# Mutating a nanobody against a bacterial STAS domain-containing protein

The target, a bacterial STAS domain-containing protein: MKPIFECDGEVCHISGATTFSYLDGLSKDLLTHAGKQQDMKIDLKQVSDCDSAFVALLMACLQIKKKQNQTLSLFGCPKKVLEMIDVYGLAESGIQIG

The starting nanobody, numbered sequentially along its chain: QVQLQESGGGTVQPGGSLKLSCSAAPEPGFSIDRMGWFRQAPGQEREFVAGIKWSSGSTYYADSVKGRFTISRDNAMNAVYLQMNSVKAEDTAVYYCAAVGTGRGGNLIIPQLYWGQGTQVTVSS

Folding the sequences together gives this model.
Amino acid sequence: MKPIFECDGEVCHISGATTFSYLDGLSKDLLTHAGKQQDMKIDLKQVSDCDSAFVALLMACLQIKKKQNQTLSLFGCPKKVLEMIDVYGLAESGIQIG
Amino acid sequence: QVQLQESGGGTVQPGGSLKLSCSAAPEPGFSIDRMGWFRQAPGQEREFVAGIKWSSGSTYYADSVKGRFTISRDNAMNAVYLQMNSVKAEDTAVYYCAAVGTGRGGNLIIPQLYWGQGTQVTVSS
């Protein structure tokens, strides 16, 4: 299912599959938002699938936020996303998990 | 640092065939998780074509190329191939190789995204 990235003020929402086949669209959406001078907060409650491409994109966003002295926070992580967070040690990377 | 090298692009007639190749230069500690192909026609956004998960060999395709294109890999060569058959004018684009992979660093295994430079495919009568 094609992912949708939408922002409502301070929080952005992702729905659908955050997988390799959607990498170009996801990359454009996420990196454009990460370039803004504000903390990045992403609600993942509606994410239905994910793979290592999503992790790579999140880490790229984190690098941008670290250079800006700002934070990247993930909220509403479904079980699949929590498993990915654990496997790749994202909590230890500096990404804030809510 | 991993570098991706595409080759095999060129001009082909409608209905013809072409095979693209992409290889990742060896780097100690680097593991490919998945590789694939994207393409960008003039004035269009880059779109997914085909992908392969390295561990299982599972393949997946965009609807527009199913039945016409085949992705395959060579584990020993860190290479992925795109066999393009029954090509159409709409397949004209720059084809990019992409990879997600991990290297070893400190206490974390961090996936990273890599893009090739692109190879031009032109379908012309």

All structures and binding effects described here were predicted by computation, and none was measured.

## Design 1: Asp33 to Asn

Binder Asp33, in CDR1, formed a hydrogen bond with target Ser52 and was mutated to Asn. The modeled complex suggested much looser binding than for the starting design, which remained the running best.

Asn33 only grazed target Ser52 and Tyr88, and neighboring binder Arg34 also lost its hydrogen bond to Ser52. Since Asn is about the size of Asp, the charged carboxylate probably held this polar cluster together.

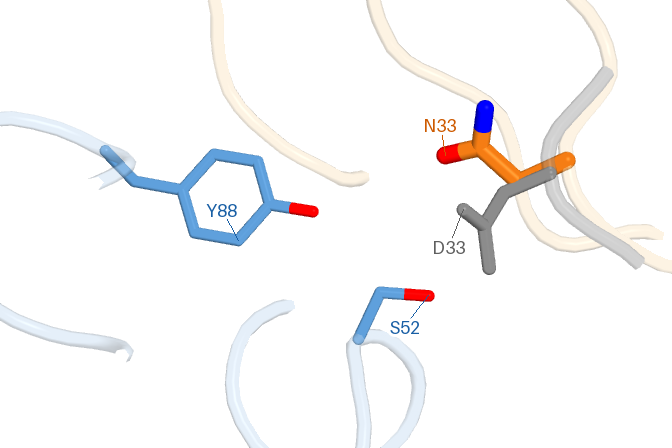
Asp33 to Asn near target Ser52 and Tyr88, with the old side chain gray, the new one orange and target residues blue. Throughout, dashed lines are the polar contacts of just the one model drawn; the text counts only contacts that most of the models share.

## Design 2: Gly51 to Arg

Binder Gly51, in CDR2, lay just within reach of target Phe20 and became Arg. When introduced into this binder, the mutation was predicted to impair binding severely.

No reliable arrangement of the complex emerged. Glycine has only a hydrogen for a side chain, and there may have been no room for arginine.

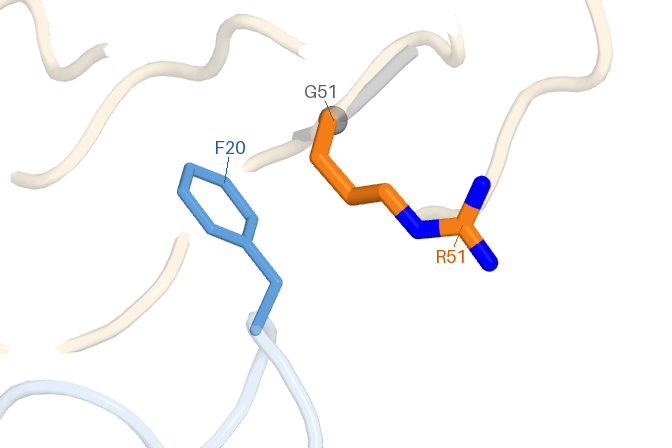
Gly51 to Arg near target Phe20, with the variant overlaid on the earlier pose.

## Design 3: Arg34 to Glu, Thr102 to Arg, Leu113 to Arg

Binder Arg34, in CDR1, rested on target Phe20, formed a salt bridge with Asp51 and hydrogen-bonded to Ser52. It became Glu, while CDR3 residues Thr102 and Leu113, which touched target Tyr88 and Leu23 respectively, both became Arg. The computed verdict was strongly destabilizing for binding.

The binder could not be placed with confidence. Glu34 may have repelled target Asp51, and Arg113 may have suited the nonpolar Leu23 poorly, but the three effects could not be separated.

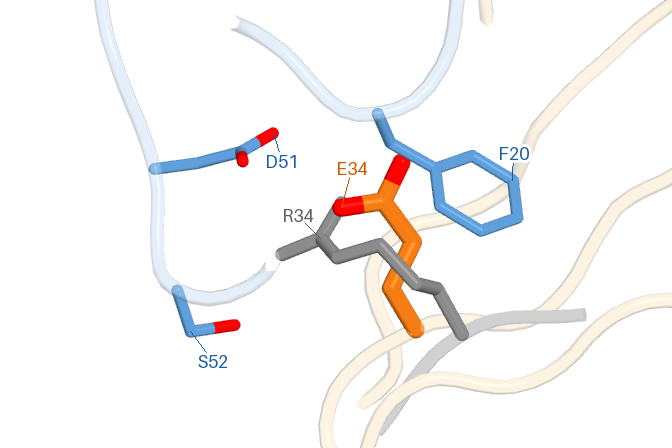
Arg34 to Glu with target Phe20, Asp51 and Ser52.

## Design 4: Arg34 to Phe

Binder Arg34, the partner of target Phe20, Asp51 and Ser52, was mutated alone to Phe. With this in place, the binder was expected to bind worse.

Phe34 still lay against Phe20 and Asp51, without the salt bridge or hydrogen bond. Binder Tyr60 and Ala98 lost contact with Phe20, suggesting that the rigid ring disturbed the surrounding packing.

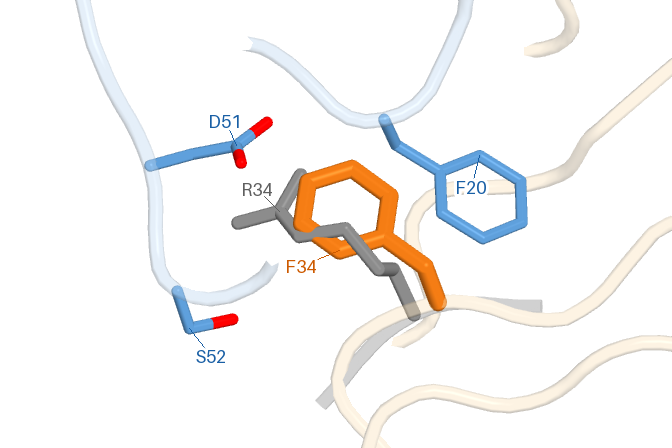
Arg34 to Phe with target Phe20, Asp51 and Ser52.

## Design 5: Leu108 to Gln, Ile110 to Asn, Gln112 to Leu

In the binder's CDR3, Leu108 touched target Glu92 and Ser93, Ile110 touched Met59, and Gln112 brushed Ala56. They became Gln, Asn and Leu, respectively. Modeling suggested far looser binding than for the running best.

Gln108 found no stable partner, while Asn110 and Leu112 only skimmed Met59 and Ala56. Binder Arg34 also lost its hydrogen bond to target Ser52. Reduced nonpolar packing was a plausible cause, though no single mutation could be blamed.

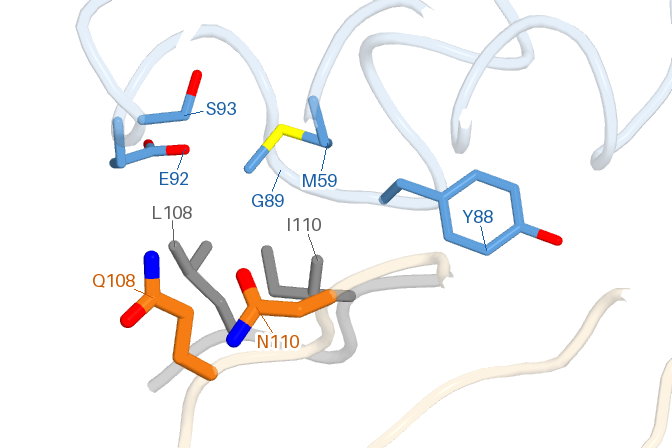
Leu108 to Gln and Ile110 to Asn near target Met59, Glu92 and Ser93.

## Design 6: Arg34 to Leu

Binder Arg34, with its contact on target Phe20 and polar links to Asp51 and Ser52, became Leu. This mutation improved predicted binding, and the design became the running best, carrying Leu34 forward.

Leu34 nestled against target Phe20, Asp51 and Ala53, and binder Ile109 gained contact with target Tyr88. The salt bridge was evidently dispensable. Because Phe had also removed it and fared worse, the gain probably came from the fit of a smaller, branched hydrocarbon.

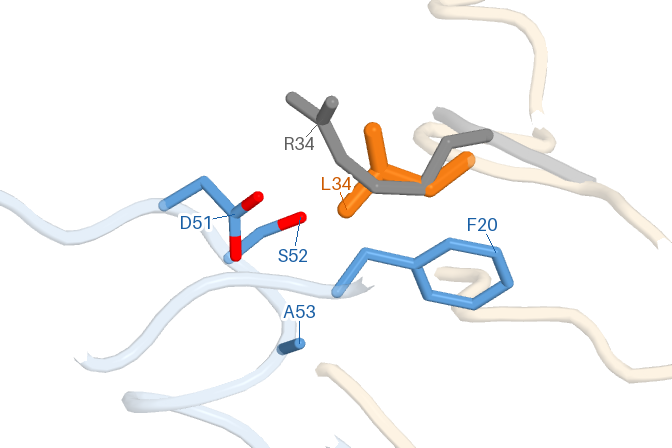
Arg34 to Leu with target Phe20, Asp51, Ser52 and Ala53.

## Design 7: Met35 to Lys

Binder Met35, in CDR1, had only marginal contact with target Phe20 and became Lys. The prediction was a large destabilization of binding.

Lys35 touched Phe20, formed a salt bridge with target Asp51 and hydrogen-bonded to Ser52. However, binder Leu34 lost its packing against Phe20 and Asp51, as did binder Asp33 against Ser52. The new bonds probably failed to repay those losses and the cost of stripping water from a charge.

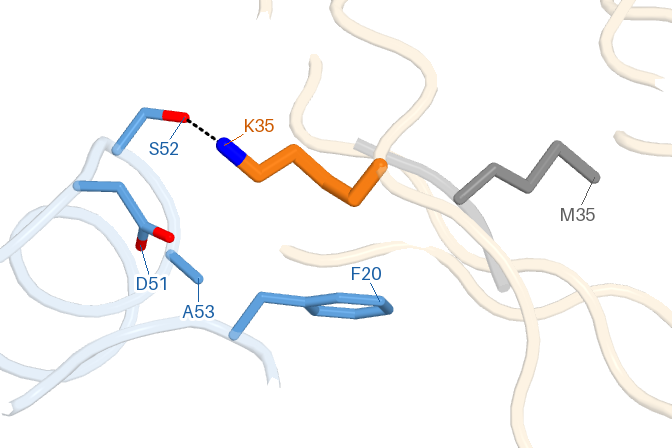
Met35 to Lys with target Phe20, Asp51, Ser52 and Ala53.

## Design 8: Ala98 to Gly

Binder Ala98, in CDR3, sat against target Phe20 and was trimmed to Gly. With Gly98 in place, the binder was expected to hold the target less well.

Little contact with Phe20 remained there, and binder Ile109 parted from target Tyr88. The methyl group likely filled a small space beside the ring, and glycine may also have loosened the backbone.

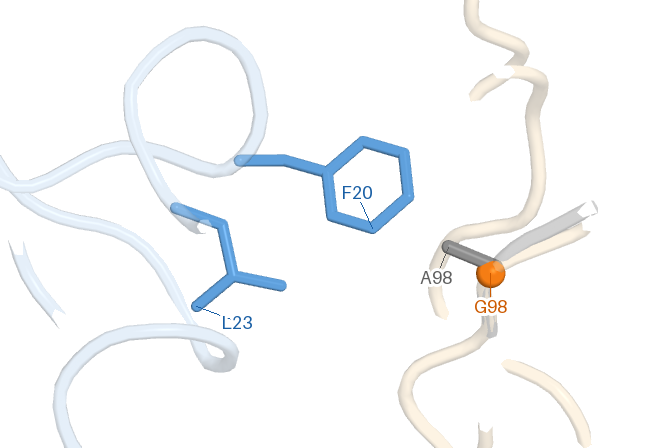
Ala98 to Gly with target Phe20 and Leu23.

## Design 9: Gly36 to Lys, Tyr60 to Leu, Leu113 to Phe

Binder Gly36 in CDR1 grazed target Phe20, Tyr60 in CDR2 grazed Phe20 and Ser21, and Leu113 in CDR3 pressed against Leu23, Ala56 and Leu57. They became Lys, Leu and Phe, respectively. The model pointed to much weaker binding than for the running best.

It gave no dependable pose. Larger side chains at 36 and 113 may have crowded the interface, but losing Tyr60 could also have been responsible.

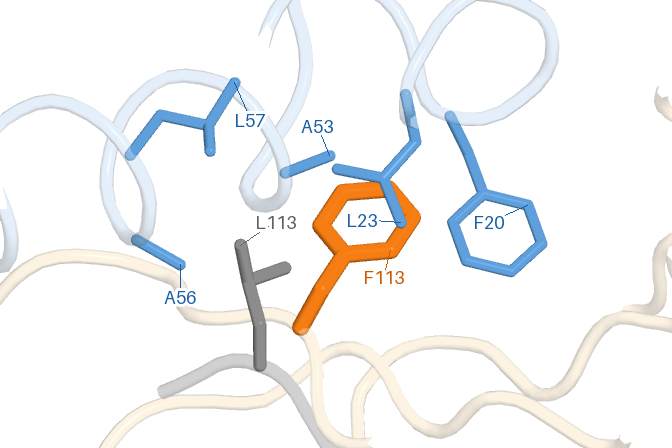
Leu113 to Phe near target Leu23, Ala56 and Leu57, with the variant overlaid on the earlier pose.

## Design 10: Pro111 to Ala

Binder Pro111, in CDR3, touched the helical target residues Val55, Ala56 and Tyr88 and became Ala. The mutation had essentially no effect on predicted binding and was not kept.

Ala111 retained Val55 and Ala56 but lost Tyr88, while binder Leu108 picked up target Glu92 and Ser93. Proline's rigid ring therefore seemed unnecessary.

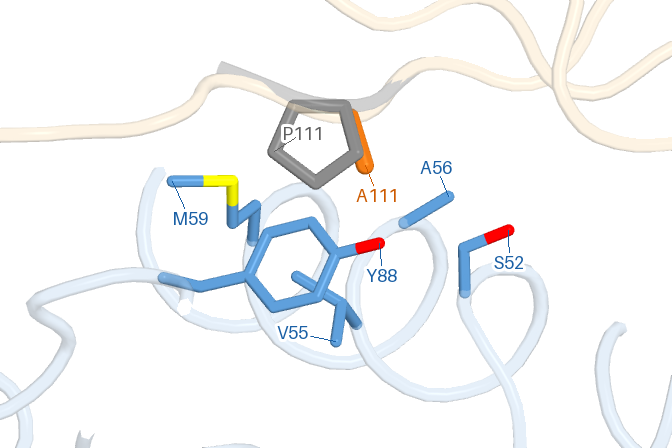
Pro111 to Ala near target Val55, Ala56 and Tyr88.

## Design 11: Tyr60 to Lys

Binder Tyr60, which lightly touched target Phe20 and Ser21 in the running best, became Lys. The change was computed to be strongly destabilizing for binding.

Lys60 hydrogen-bonded to Ser21, but contacts elsewhere rearranged, and binder Trp115 lost target Leu23. The aromatic ring may have supported the interface more than its sparse contacts implied.

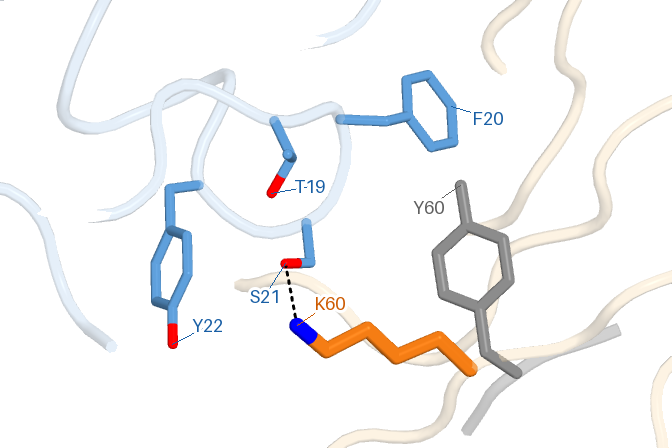
Tyr60 to Lys with target Thr19, Phe20, Ser21 and Tyr22.

## Design 12: Thr102 to Val

Binder Thr102, in CDR3, scarcely reached target Tyr88 and became the similarly shaped Val. With this mutation, the binder was expected to bind about as well as before, and Thr102 was retained.

Val102 stayed just as peripheral to Tyr88, so the threonine hydroxyl probably contributed little.

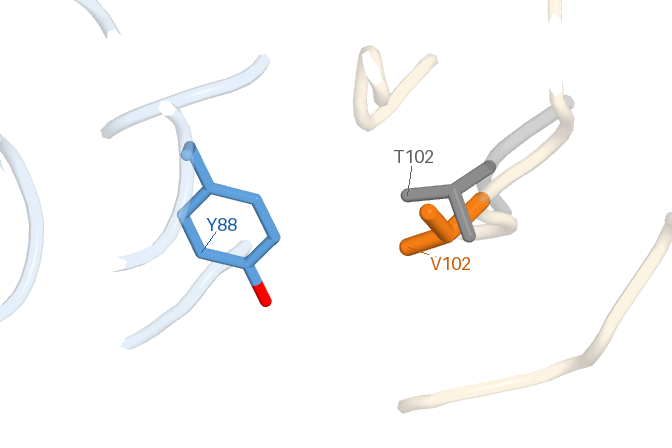
Thr102 to Val beside target Tyr88.

## Design 13: Gly51 to Leu

Binder Gly51, at the fringe of target Phe20, became Leu. Modeling suggested that this greatly loosened binding relative to the running best.

The pose was too uncertain to interpret. With charged Arg and nonpolar Leu faring alike, the likely problem was bulk, or a backbone shape that only glycine adopts easily.

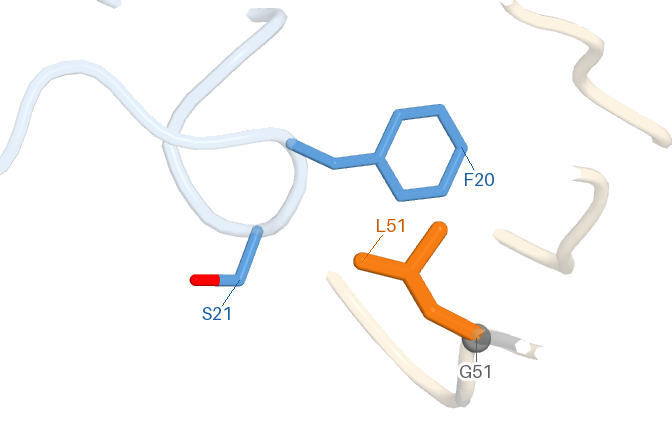
Gly51 to Leu near target Phe20 and Ser21, with the variant overlaid on the earlier pose.

## Design 14: Tyr60 to Leu

Binder Tyr60, in glancing contact with target Phe20 and Ser21, was mutated alone to Leu. Introducing it sharply impaired predicted binding.

Leu60 met target Phe20, Ser21 and Leu23, but the binder shifted, and its Pro111 left target Val55 and Ala56. Together with the Lys result, this suggested that tyrosine helped set the binder's orientation. Closer contact at one position can come at the expense of another.

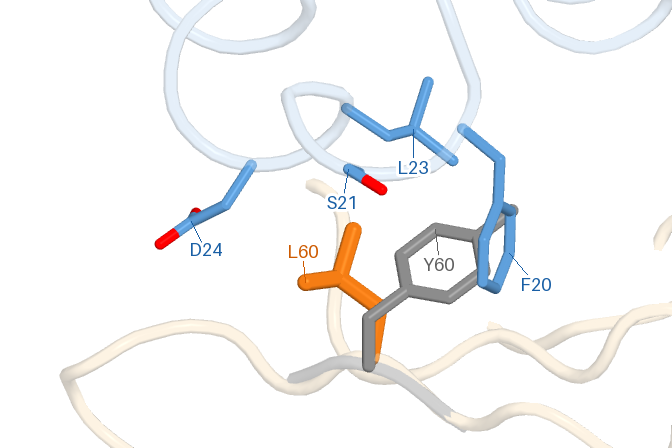
Tyr60 to Leu near target Phe20, Ser21 and Leu23, with the old binder overlaid on the new pose.

## Design 15: Met35 to Ile

Binder Met35, only loosely adjacent to target Phe20, became Ile. The computed verdict was roughly neutral for binding, and Met35 stayed.

Ile35 likewise hardly touched Phe20. Tolerating Ile but not Lys, this position appeared to need nonpolar character more than a particular shape.

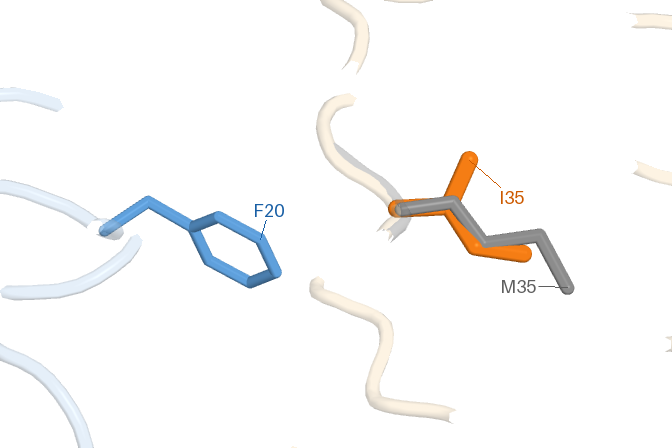
Met35 to Ile beside target Phe20.

## Design 16: Ile109 to Val, Pro111 to Leu, Leu113 to Val

In the binder's CDR3, Ile109 touched target Tyr88; Pro111 touched Val55, Ala56 and Tyr88; and Leu113 touched Leu23, Ala56 and Leu57. They became Val, Leu and Val, respectively. With all three in place, the binder was expected to bind better, and it became the running best.

Leu111 kept proline's partners and added target Ser52. Val109 made no lasting contact, and Val113 kept only Leu23. Leucine may have covered the helical surface more fully while its smaller neighbors made room, but the gain belonged to the combination.

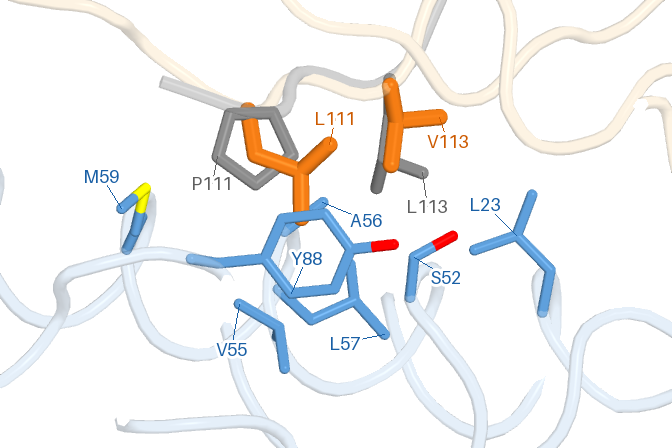
Pro111 to Leu and Leu113 to Val near target Leu23, Ser52, Val55, Ala56 and Tyr88.

## Design 17: Asp33 to Glu, Ala98 to Pro, Leu111 to Glu

Binder Asp33 now hydrogen-bonded to target Ser52 and Tyr88, Ala98 touched Phe20, and Leu111 covered Ser52, Val55, Ala56 and Tyr88. They became Glu, Pro and Glu, respectively. The model suggested far looser binding than for the running best.

No trustworthy pose was found. A longer acid at 33, a constrained backbone at 98 or a charge against the nonpolar surface at 111 could each have contributed.

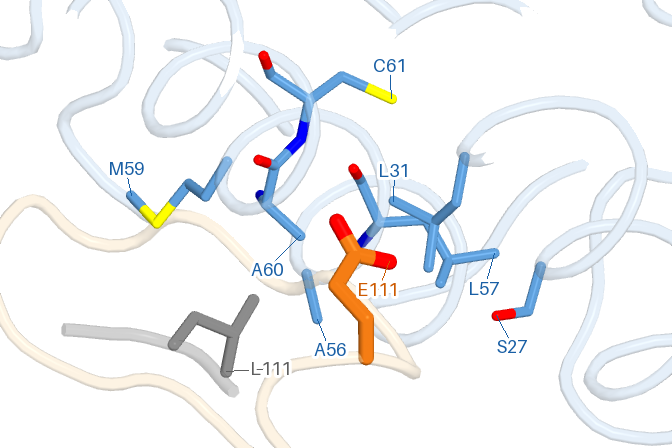
Leu111 to Glu near target Ala56, Leu57 and Met59, with the variant overlaid on the earlier pose.

## Design 18: Leu111 to Asn

Binder Leu111, lying across target Ser52, Val55, Ala56 and Tyr88, became Asn. This mutation impaired predicted binding and was not kept.

Asn111 still touched Val55 and Ala56 and hydrogen-bonded to the Ala56 backbone, but lost Ser52 and Tyr88. The largely nonpolar patch apparently favored hydrocarbon coverage over an added hydrogen bond.

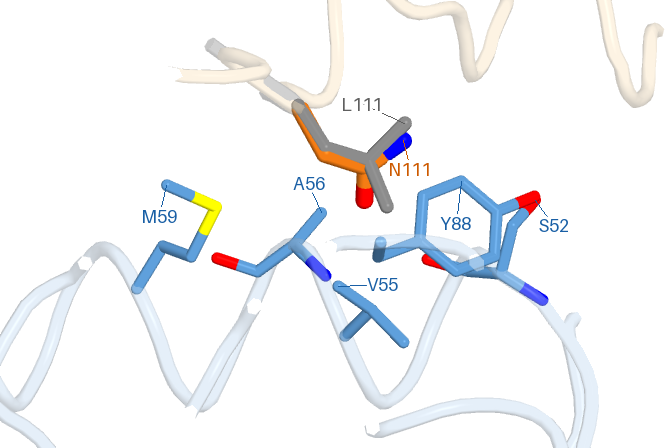
Leu111 to Asn near target Ser52, Val55, Ala56 and Tyr88.

## What the target wanted from a binder

Design 16 was the best overall, with predicted binding far better than the start. It carried Arg34 to Leu, Ile109 to Val, Pro111 to Leu and Leu113 to Val, and its interface was modeled with confidence.

Final sequence: QVQLQESGGGTVQPGGSLKLSCSAAPEPGFSIDLMGWFRQAPGQEREFVAGIKWSSGSTYYADSVKGRFTISRDNAMNAVYLQMNSVKAEDTAVYYCAAVGTGRGGNLVILQVYWGQGTQVTVSS

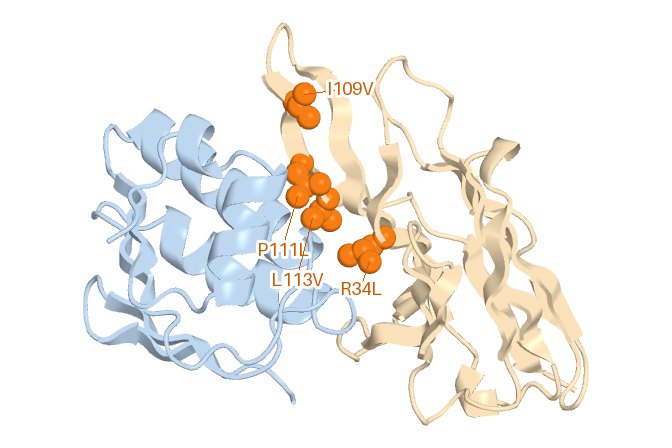
The final complex, with the target pale blue, the binder pale orange and side chains that differ from the start as orange spheres.

The predictions favored a close nonpolar fit around target Phe20, supplied by binder Leu34, Phe38, Phe48, Tyr60, Ala98 and Val100. Leu suited position 34 better than Arg or Phe, position 98 benefited from its methyl group, and position 60 preferred Tyr to Lys or Leu. Binder Phe38, Val113 and Trp115 covered target Leu23, while a nonpolar residue at binder position 111 suited target Val55, Ala56 and Tyr88.

Among polar contacts, the predictions favored keeping binder Asp33 for hydrogen bonds to target Ser52 and Tyr88. Binder framework residues Glu45 and Arg46 formed salt bridges with target Lys28 and Asp24, although no mutation tested their value.

The predictions argued against bulk at binder position 51, lysine at 35 and polar side chains at 111. Above all, they disfavored new hydrogen bonds or salt bridges that came at the cost of existing packing.